# Fitting an antibody to a hemerythrin domain

Arginine was the signature residue of this site, recurring along its helices between patches of leucine and valine. Its charged tip can form salt bridges and hydrogen bonds, while its long stem offers a surface to pack against.

The target was a hemerythrin domain-containing protein from a Deltaproteobacteria bacterium: MRPRLLPTPAAAPSPLQALLDCHERIRRFCGGMLLLCEQPDPDDPRVVNTAERVARYLRVGLALHAQDEDESVTPRLLALALPDELLAALATQQDEHVTIEALRCEVVLGLERVVSHHTALPVVSMGHLTPLLLSHIDAEERLIFPHIPRLPQDEQQAILRELLARRQSP

The starting binder was an antibody Fv: VH: EVQLQQSGAELVKPGASVKLSCKASGYTFNSQIMYWVKQRPGQGPEWIGEINAGTGETKFNEKFKSKATLTVDKSSSTAYIQLSSLTSEDSAVYYCSSQDLLLYVLGGPDYWGQGTTLTVSS VL: DVVMTQTPKFLLVSAGDRVTITCKASQSISEDVAWYQQKPGQSPKLLIYYAYLRATGVPDRFTGSGYGTDFTFTISAVQAEDLAVYFCQQWYSSPLTFGGGTKLEIK

Here is the predicted structure of the unmutated complex.
């Protein structure tokens, strides 16, 4: 399956659509981790190349997305009077971000060792990270993201500007 | 180790057809998406289309759909493009490139052939 | 079709200079931009994918950035070996389309 080479609807420039685009990229790289778990031969050049690209995404792209949520979205949602359900979802998100960060670091280190030393792939930690990431972004889309369009328009545009700024400056 | 070796330069007359080849080595051919790209001098490349080497399924840039036919021969690990009804506008360098489906999350073709120069001259 | 408008078309610089090349997409393409280097007489080489991720073996002086419609490729300190044509490609939607290219020369 090659969904990235097929047309997908363009729907920018809203902060909600930008965050959803990030989630689709997370899903694609989770697919990459699943493929690595299924064919974990560290001597196969294709596996090593995939491992390096997954590690780079986890190190850079996933970290940027976590910042989008933690630094731009959550503080603005918390500044509103919130339903108890949203507060609980934001607390769960924060707890899961801690766990995801720990697993992200473990997987990155393991994949970097595959690249540099052709060691065994970190299939256990990838096997933990992947389902957690997938359930995490599903929950955000159901429980948190629907509240983003309820923010004042200037706050929504500030989120988008901050997201773009993180990606424009090395 | 991974190599895409393309066939040699072609000089053909307008109205003819030509078939260009791209032989793959150093990886599993059946797991590849093979791309074809046209590049005229001083211009950016144009994507012609792609073929899934394992299934034979194709997708085309509409501009090239009636011009190009893409095929593969799995037994020789070779992809082909046939260009028909040639005109001087078809004179270009033609590249094959590939991306392994196992690596599909990496984005964009990873490997490129050396290119084949096609000259259509009366 | 997504039109990729690449600027500038030509750069003449000295070794050590900072080079910046831009591509503007005619519609949002999220982060689905690649940057290629094509040295004289060679096939294209992938340098950057997903707007900001370096391909295997690509030196740190090559960086990319952007989201949506505006994308930037930077060489932080140009070396003589960087003489090439550089171009962007979107691969967000069919047909896949490329920028017109930027020819980089070193004086």
């Amino acid at each position: 399956m090659r969904p990235r080479l097929l047309p997908t609807p363009a729907a920018a420039p809203s902060p909600l659509q930008a965050l959803l685009d990030c989630h689709e990229r997370i899903r694609r790289f989770c697919g990459g981790m699943l493929l690595l778990c299924e064919q974990p031969d560290p001597d196969d050049p294709r596996v090593v190349n995939t491992a390096e690209r997954v590690a780079r995404y986890l190190r850079v792209g996933l970290a940027l997305h976590a910042q989008d949520e933690d630094e731009s979205v959550t503080p603005r949602l918390l500044a509103l009077a919130l339903p108890d359900e949203l507060l609980a979802a934001l607390a769960t998100q924060q707890d899961e971000h801690v766990t995801i960060e720990a697993l992200r670091c473990e997987v990155v280190l393991g994949l970097e060792r595959v690249v540099s030393h052709h060691t065994a792939l970190p299939v256990v930690s990838m096997g933990h990270l992947t389902p957690l990431l997938l359930s995490h972004i599903d929950a955000e889309e159901r429980l948190i993201f629907p509240h983003i369009p309820r923010l004042p328009q200037d706050e929504q545009q500030a989120i988008l500007r901050e997201l773009l700024a993180r990606r424009q400056s090395p | 180790e991974v190599q895409l070796q393309q066939s040699g330069a072609e000089l053909v007359k307008p109205g003819a057809s030509v078939k260009l080849s791209c032989k793959a080595s150093g990886y599993t051919f059946n797991s590849q998406i093979m791309y074809w790209v046209k590049q005229r001098p001083g211009q950016g490349p144009e994507w012609i289309g792609e073929i899934n080497a394992g299934t034979g399924e194709t997708k085309f840039n509409e501009k090239f759909k009636s011009k190009a036919t893409l095929t593969v021969d799995k037994s020789s690990s070779t992809a082909y493009i046939q260009l028909s009804s040639l005109t001087s506008e078809d004179s270009a360098v033609y590249y094959c490139s590939s991306q392994d489906l196992l690596l599909y999350v990496l984005g964009g073709p990873d490997y490129w052939g050396q290119g084949t120069t096609l000259t259509v001259s009366s | 079709d997504v039109v990729m408008t690449q600027t500038p078309k030509f750069l003449l610089v000295s070794a050590g200079d900072r080079v910046t090349i831009t591509c503007k997409a005619s519609q949002s393409i999220s982060e689905d931009v690649a940057w290629y280097q094509q040295k004289p007489g060679q096939s294209p080489k992938l340098l950057i994918y997903y707007a900001y991720l370096r391909a295997t073996g690509v030196p740190d002086r090559f960086t990319g950035s952007g989201y949506g419609t505006d994308f930037t490729f930077t060489i932080s300190a140009v070396q003589a070996e960087d003489l090439a044509v550089y171009f962007c490609q979107q691969w967000y939607s069919s047909p896949l389309t490329f920028g017109g290219g930027t020819k980089l020369e070193i004086k």

The structures and the effect of every swap were inferred by computer modelling, not measured. H: and L: mark the antibody's heavy and light chains, each numbered sequentially, and target residues have no prefix.

## L:Y92L

The starting design had no reliable pose, so L:Y92, in CDR-L3, had no known partners. With leucine there, predicted binding deteriorated. The variant had no reliable pose either, leaving no contacts to explain the drop.

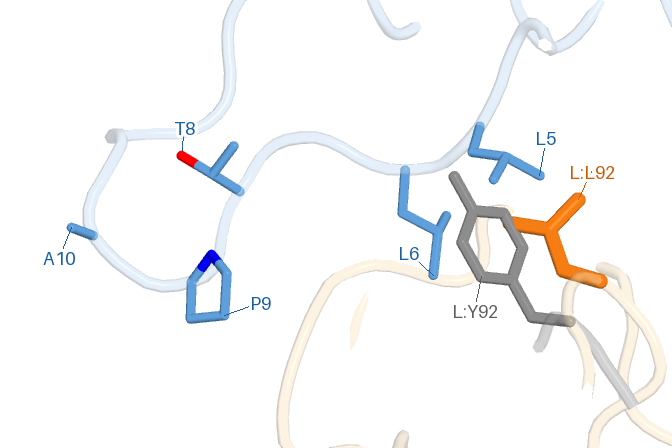
L:Y92L near L5, L6 and P9, with the old side chain gray, the new one orange and target residues blue. Dashes in these pictures mark polar contacts in a single prediction; only those that persist from model to model count as bonds in the text.

## L:Y92F

This swap removed only the hydroxyl of the same tyrosine. Between the running best and this variant, the predictions favored neither. The pose stayed uncertain, but the two results suggested that the ring mattered more than the hydroxyl. L:Y92 stayed.

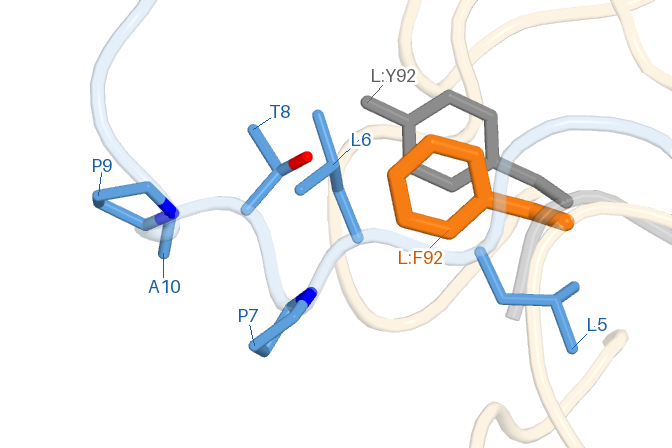
L:Y92F near L6, P7 and P9.

## H:S31H and H:L101Y

H:S31 in CDR-H1 and H:L101 in CDR-H3 likewise had no known partners. Introducing histidine and tyrosine raised predicted binding, and both were carried forward.

A credible pose emerged, with H:H31 hydrogen-bonded to R46 and H:Y101 resting against M1. The larger side chains may have supplied anchors, though their contributions could not be separated.

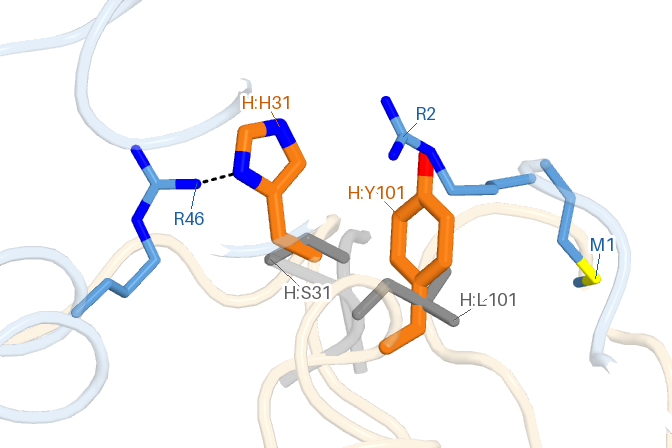
H:S31H and H:L101Y with M1, R2 and R46.

## H:Y104P and L:D32G

H:Y104 in CDR-H3 had no consistent partner, while L:D32 in CDR-L1 formed a salt bridge with R25. The variant was expected to bind less tightly than the running best.

Its pose became uncertain. Glycine gave up the charge pair and proline may have distorted the loop, so either could have been responsible.

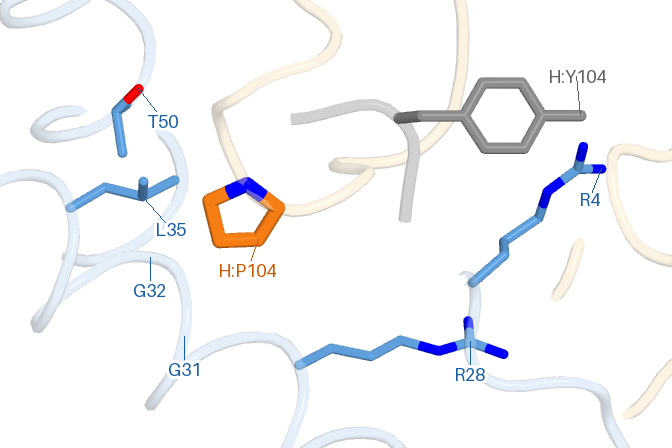
H:Y104P, laid onto the earlier design's pose, near R28, G32 and L35.

## H:D110T and L:Y49M

H:D110 in CDR-H3 hydrogen-bonded to N49 and made a salt bridge with R53, against which the framework residue L:Y49 also lay. Modelled binding deteriorated.

No dependable pose remained. Taking both an acid and a ring away from R53 plausibly undermined the fit there.

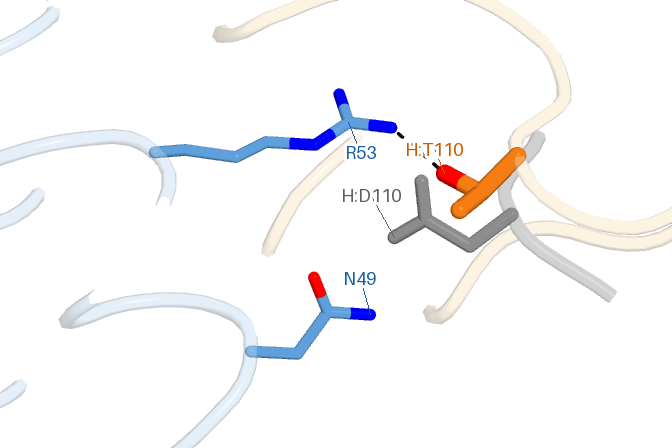
H:D110T with N49 and R53.

## H:G107D and L:Y52T

H:G107 in CDR-H3 only grazed R53, whereas L:Y52 in CDR-L2 leaned on V60, G61, L64 and P170. Of the two designs, the better predicted binder was the running best.

The variant could not be placed with confidence. Threonine may have been too small to cover that nonpolar patch, or aspartate too bulky for the glycine's spot.

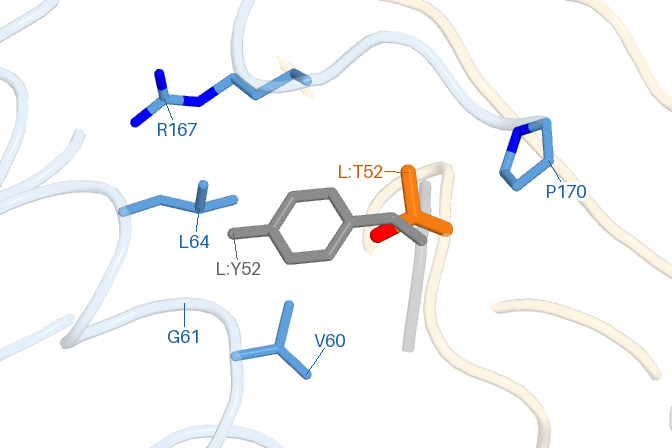
L:Y52T with V60, G61, L64 and P170.

## L:D32P

Here L:D32, the partner of R25, was changed alone. Introducing proline lowered predicted binding.

The pose again became unreliable. Like glycine earlier, proline removed the negative charge, suggesting that an acid suited this spot, although both could also have upset the backbone.

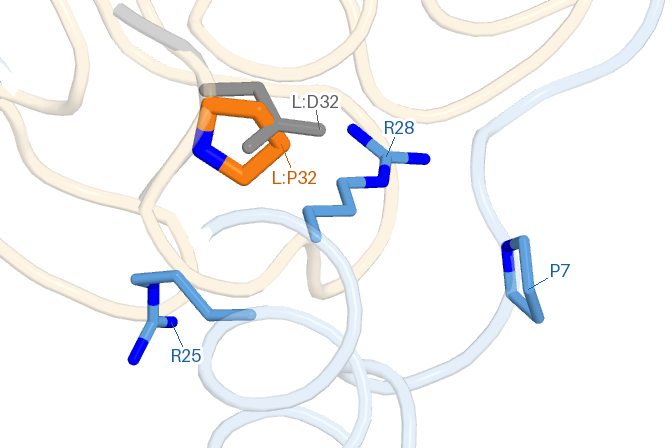
L:D32P with P7, R25 and R28.

## H:E50W and L:R54Y

H:E50 in CDR-H2 had no regular contact. L:R54 in CDR-L2 made a backbone hydrogen bond to R56, with the two positive charges close together. The variant was expected to bind more weakly than the running best.

It yielded no trustworthy pose. Any relief from repulsion was perhaps outweighed by the difficulty of fitting new rings, but the contacts did not settle the cause.

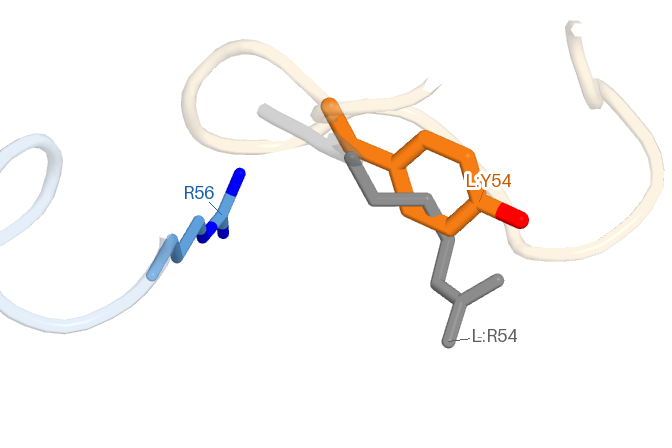
L:R54Y with R56.

## L:E31F and L:A55Q

L:E31 in CDR-L1 lay against R25 and formed salt bridges with R25 and R167, while L:A55 in CDR-L2 brushed R56. Predicted binding improved, and this variant became the running best.

The pose shifted. L:F31 nestled against D21, C22 and L163, and L:Q55 only skimmed R53 and R56. L:Y52 picked up R167 and L:Y67 hydrogen-bonded to the backbone of A18, while L:D32 lost its bridge to R25. The new packing may have outweighed the lost charge pairs, though neither swap was tested alone.

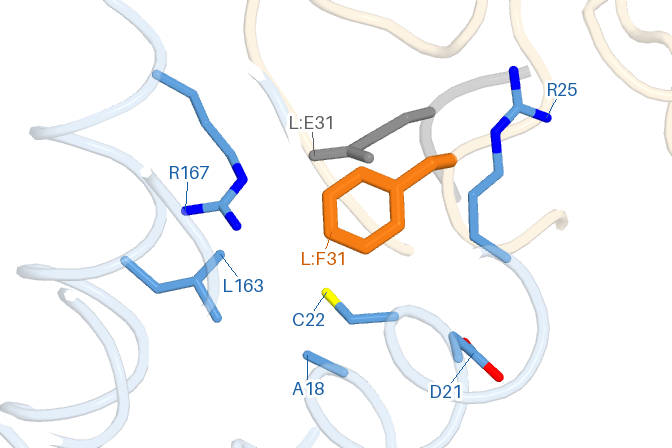
L:E31F with D21, C22, R25, L163 and R167.

## H:H31F and L:F31D

H:H31 both hydrogen-bonded to and rested on R46, and L:F31 sat against D21, C22 and L163. Of the two designs, the running best was the better predicted binder by a wide margin.

The variant had no convincing pose. Phenylalanine could not supply histidine's hydrogen bond, and aspartate probably put a negative charge near D21 where a ring had fitted.

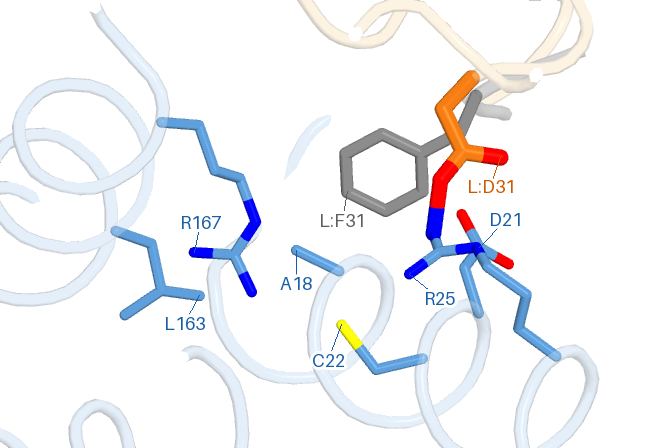
L:F31D with D21, C22, R25, L163 and R167.

## H:H31V and L:S30Q

This variant also replaced H:H31, the partner of R46, along with L:S30 in CDR-L1, which hydrogen-bonded to D21. Introducing the pair sharply lowered predicted binding.

In a shifted pose, L:Q30 hydrogen-bonded to D21 and E24, but H:V31 found no lasting partner. Both sharp drops involved losing the histidine, which pointed to its importance without proving it.

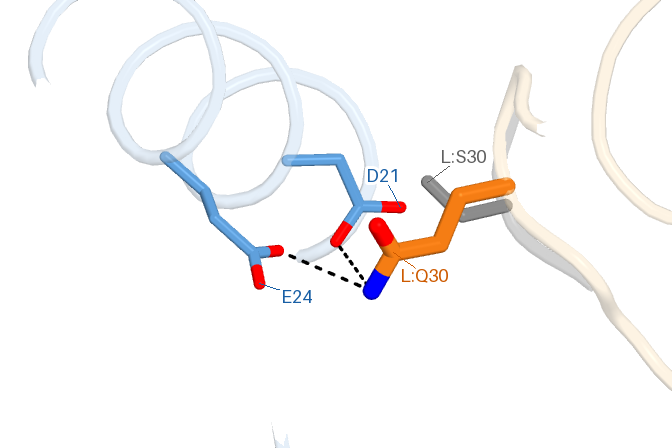
L:S30Q with D21 and E24.

## L:L53F

L:L53 in CDR-L2 touched only V60. The phenylalanine variant was expected to bind more tightly than the running best, and replaced it.

L:F53 spread across R56, Y57, V60 and G61, suggesting that a broad ring covered this helix face better than leucine. Elsewhere, L:D32 gained a salt bridge with R28, and L:S30 traded its hydrogen bond to D21 for packing.

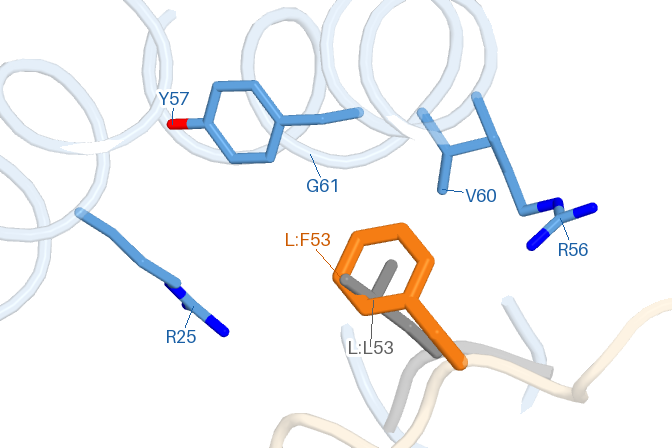
L:L53F with R56, Y57, V60 and G61.

## H:P109I and L:Y50Q

H:P109 in CDR-H3 had no stable contact. L:Y50 in CDR-L2 lay against R25 and F29 and hydrogen-bonded to R28. Modelled binding improved, and both swaps were kept.

L:Q50 rested on R25 and hydrogen-bonded to it, while H:I109 still had no regular partner. H:E50 and H:Y104 gained contacts with R2. Glutamine's amide may have suited R25, or replacing proline may have relaxed CDR-H3.

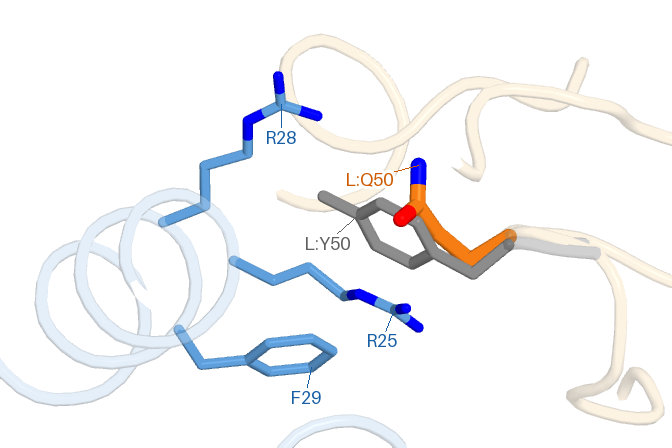
L:Y50Q with R25, R28 and F29.

## H:D100L

H:D100 in CDR-H3 formed a salt bridge with R53. Of the two designs, the better predicted binder was the leucine variant, which became the running best.

H:L100 settled against P45 and R46 and made a backbone hydrogen bond to N49. H:H31 re-engaged R46 and H:Y101 gained N49, while the R2 contacts disappeared. Close nonpolar packing apparently counted for more here than the salt bridge.

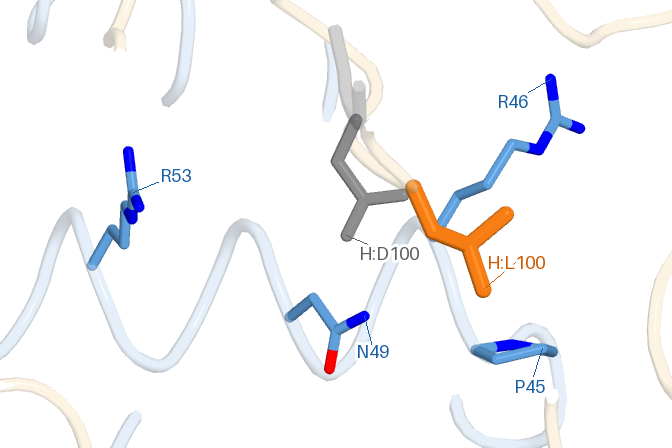
H:D100L with P45, R46, N49 and R53.

## What this target wants

The best design overall carried H:S31H, H:D100L, H:L101Y, H:P109I, L:E31F, L:Y50Q, L:L53F and L:A55Q. It had a confident pose and was predicted to bind far better than the start.

Its sequence was: VH: EVQLQQSGAELVKPGASVKLSCKASGYTFNHQIMYWVKQRPGQGPEWIGEINAGTGETKFNEKFKSKATLTVDKSSSTAYIQLSSLTSEDSAVYYCSSQLYLLYVLGGIDYWGQGTTLTVSS VL: DVVMTQTPKFLLVSAGDRVTITCKASQSISFDVAWYQQKPGQSPKLLIYQAYFRQTGVPDRFTGSGYGTDFTFTISAVQAEDLAVYFCQQWYSSPLTFGGGTKLEIK

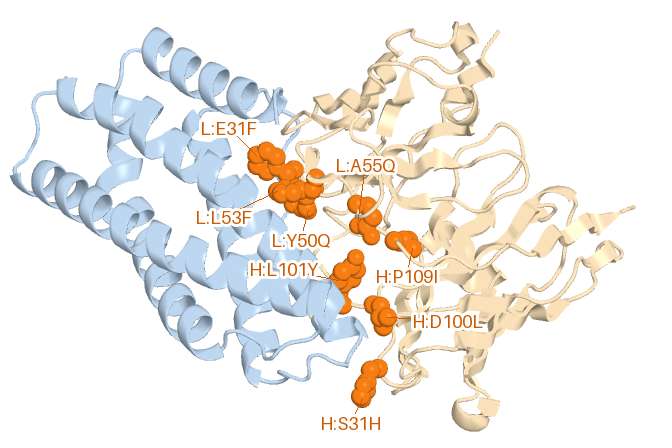
The final complex, with the target pale blue, the binder pale orange and the changed side chains as orange spheres.

On the heavy chain, the predictions favored histidine at H:31 against R46 and a largely nonpolar CDR-H3. H:L100 covered P45 and R46, H:Y101 met N49 and R53, H:L102 and H:L103 shared L35, and H:L106 lay on F29 and R53.

On the light chain, they favored aromatic rings: L:F31 and L:Y52 around R25 and R167, L:Y49 on R53, L:F53 over Y57 and V60, L:Y67 by A18 and D21, and L:Y92 on P7. Polar partners completed the site, with L:Q50 at R25 and L:D32 at R28.

The clearest evidence came from single swaps, which favored L:F53 and H:L100 and argued against leucine at L:92 and proline at L:32. Paired swaps cautioned against a nonpolar residue at H:31, aspartate at L:31, or losing the rings at L:49 and L:52. Despite all the arginine, the predictions favored close packing with a few well-placed polar groups over an acid facing every positive charge.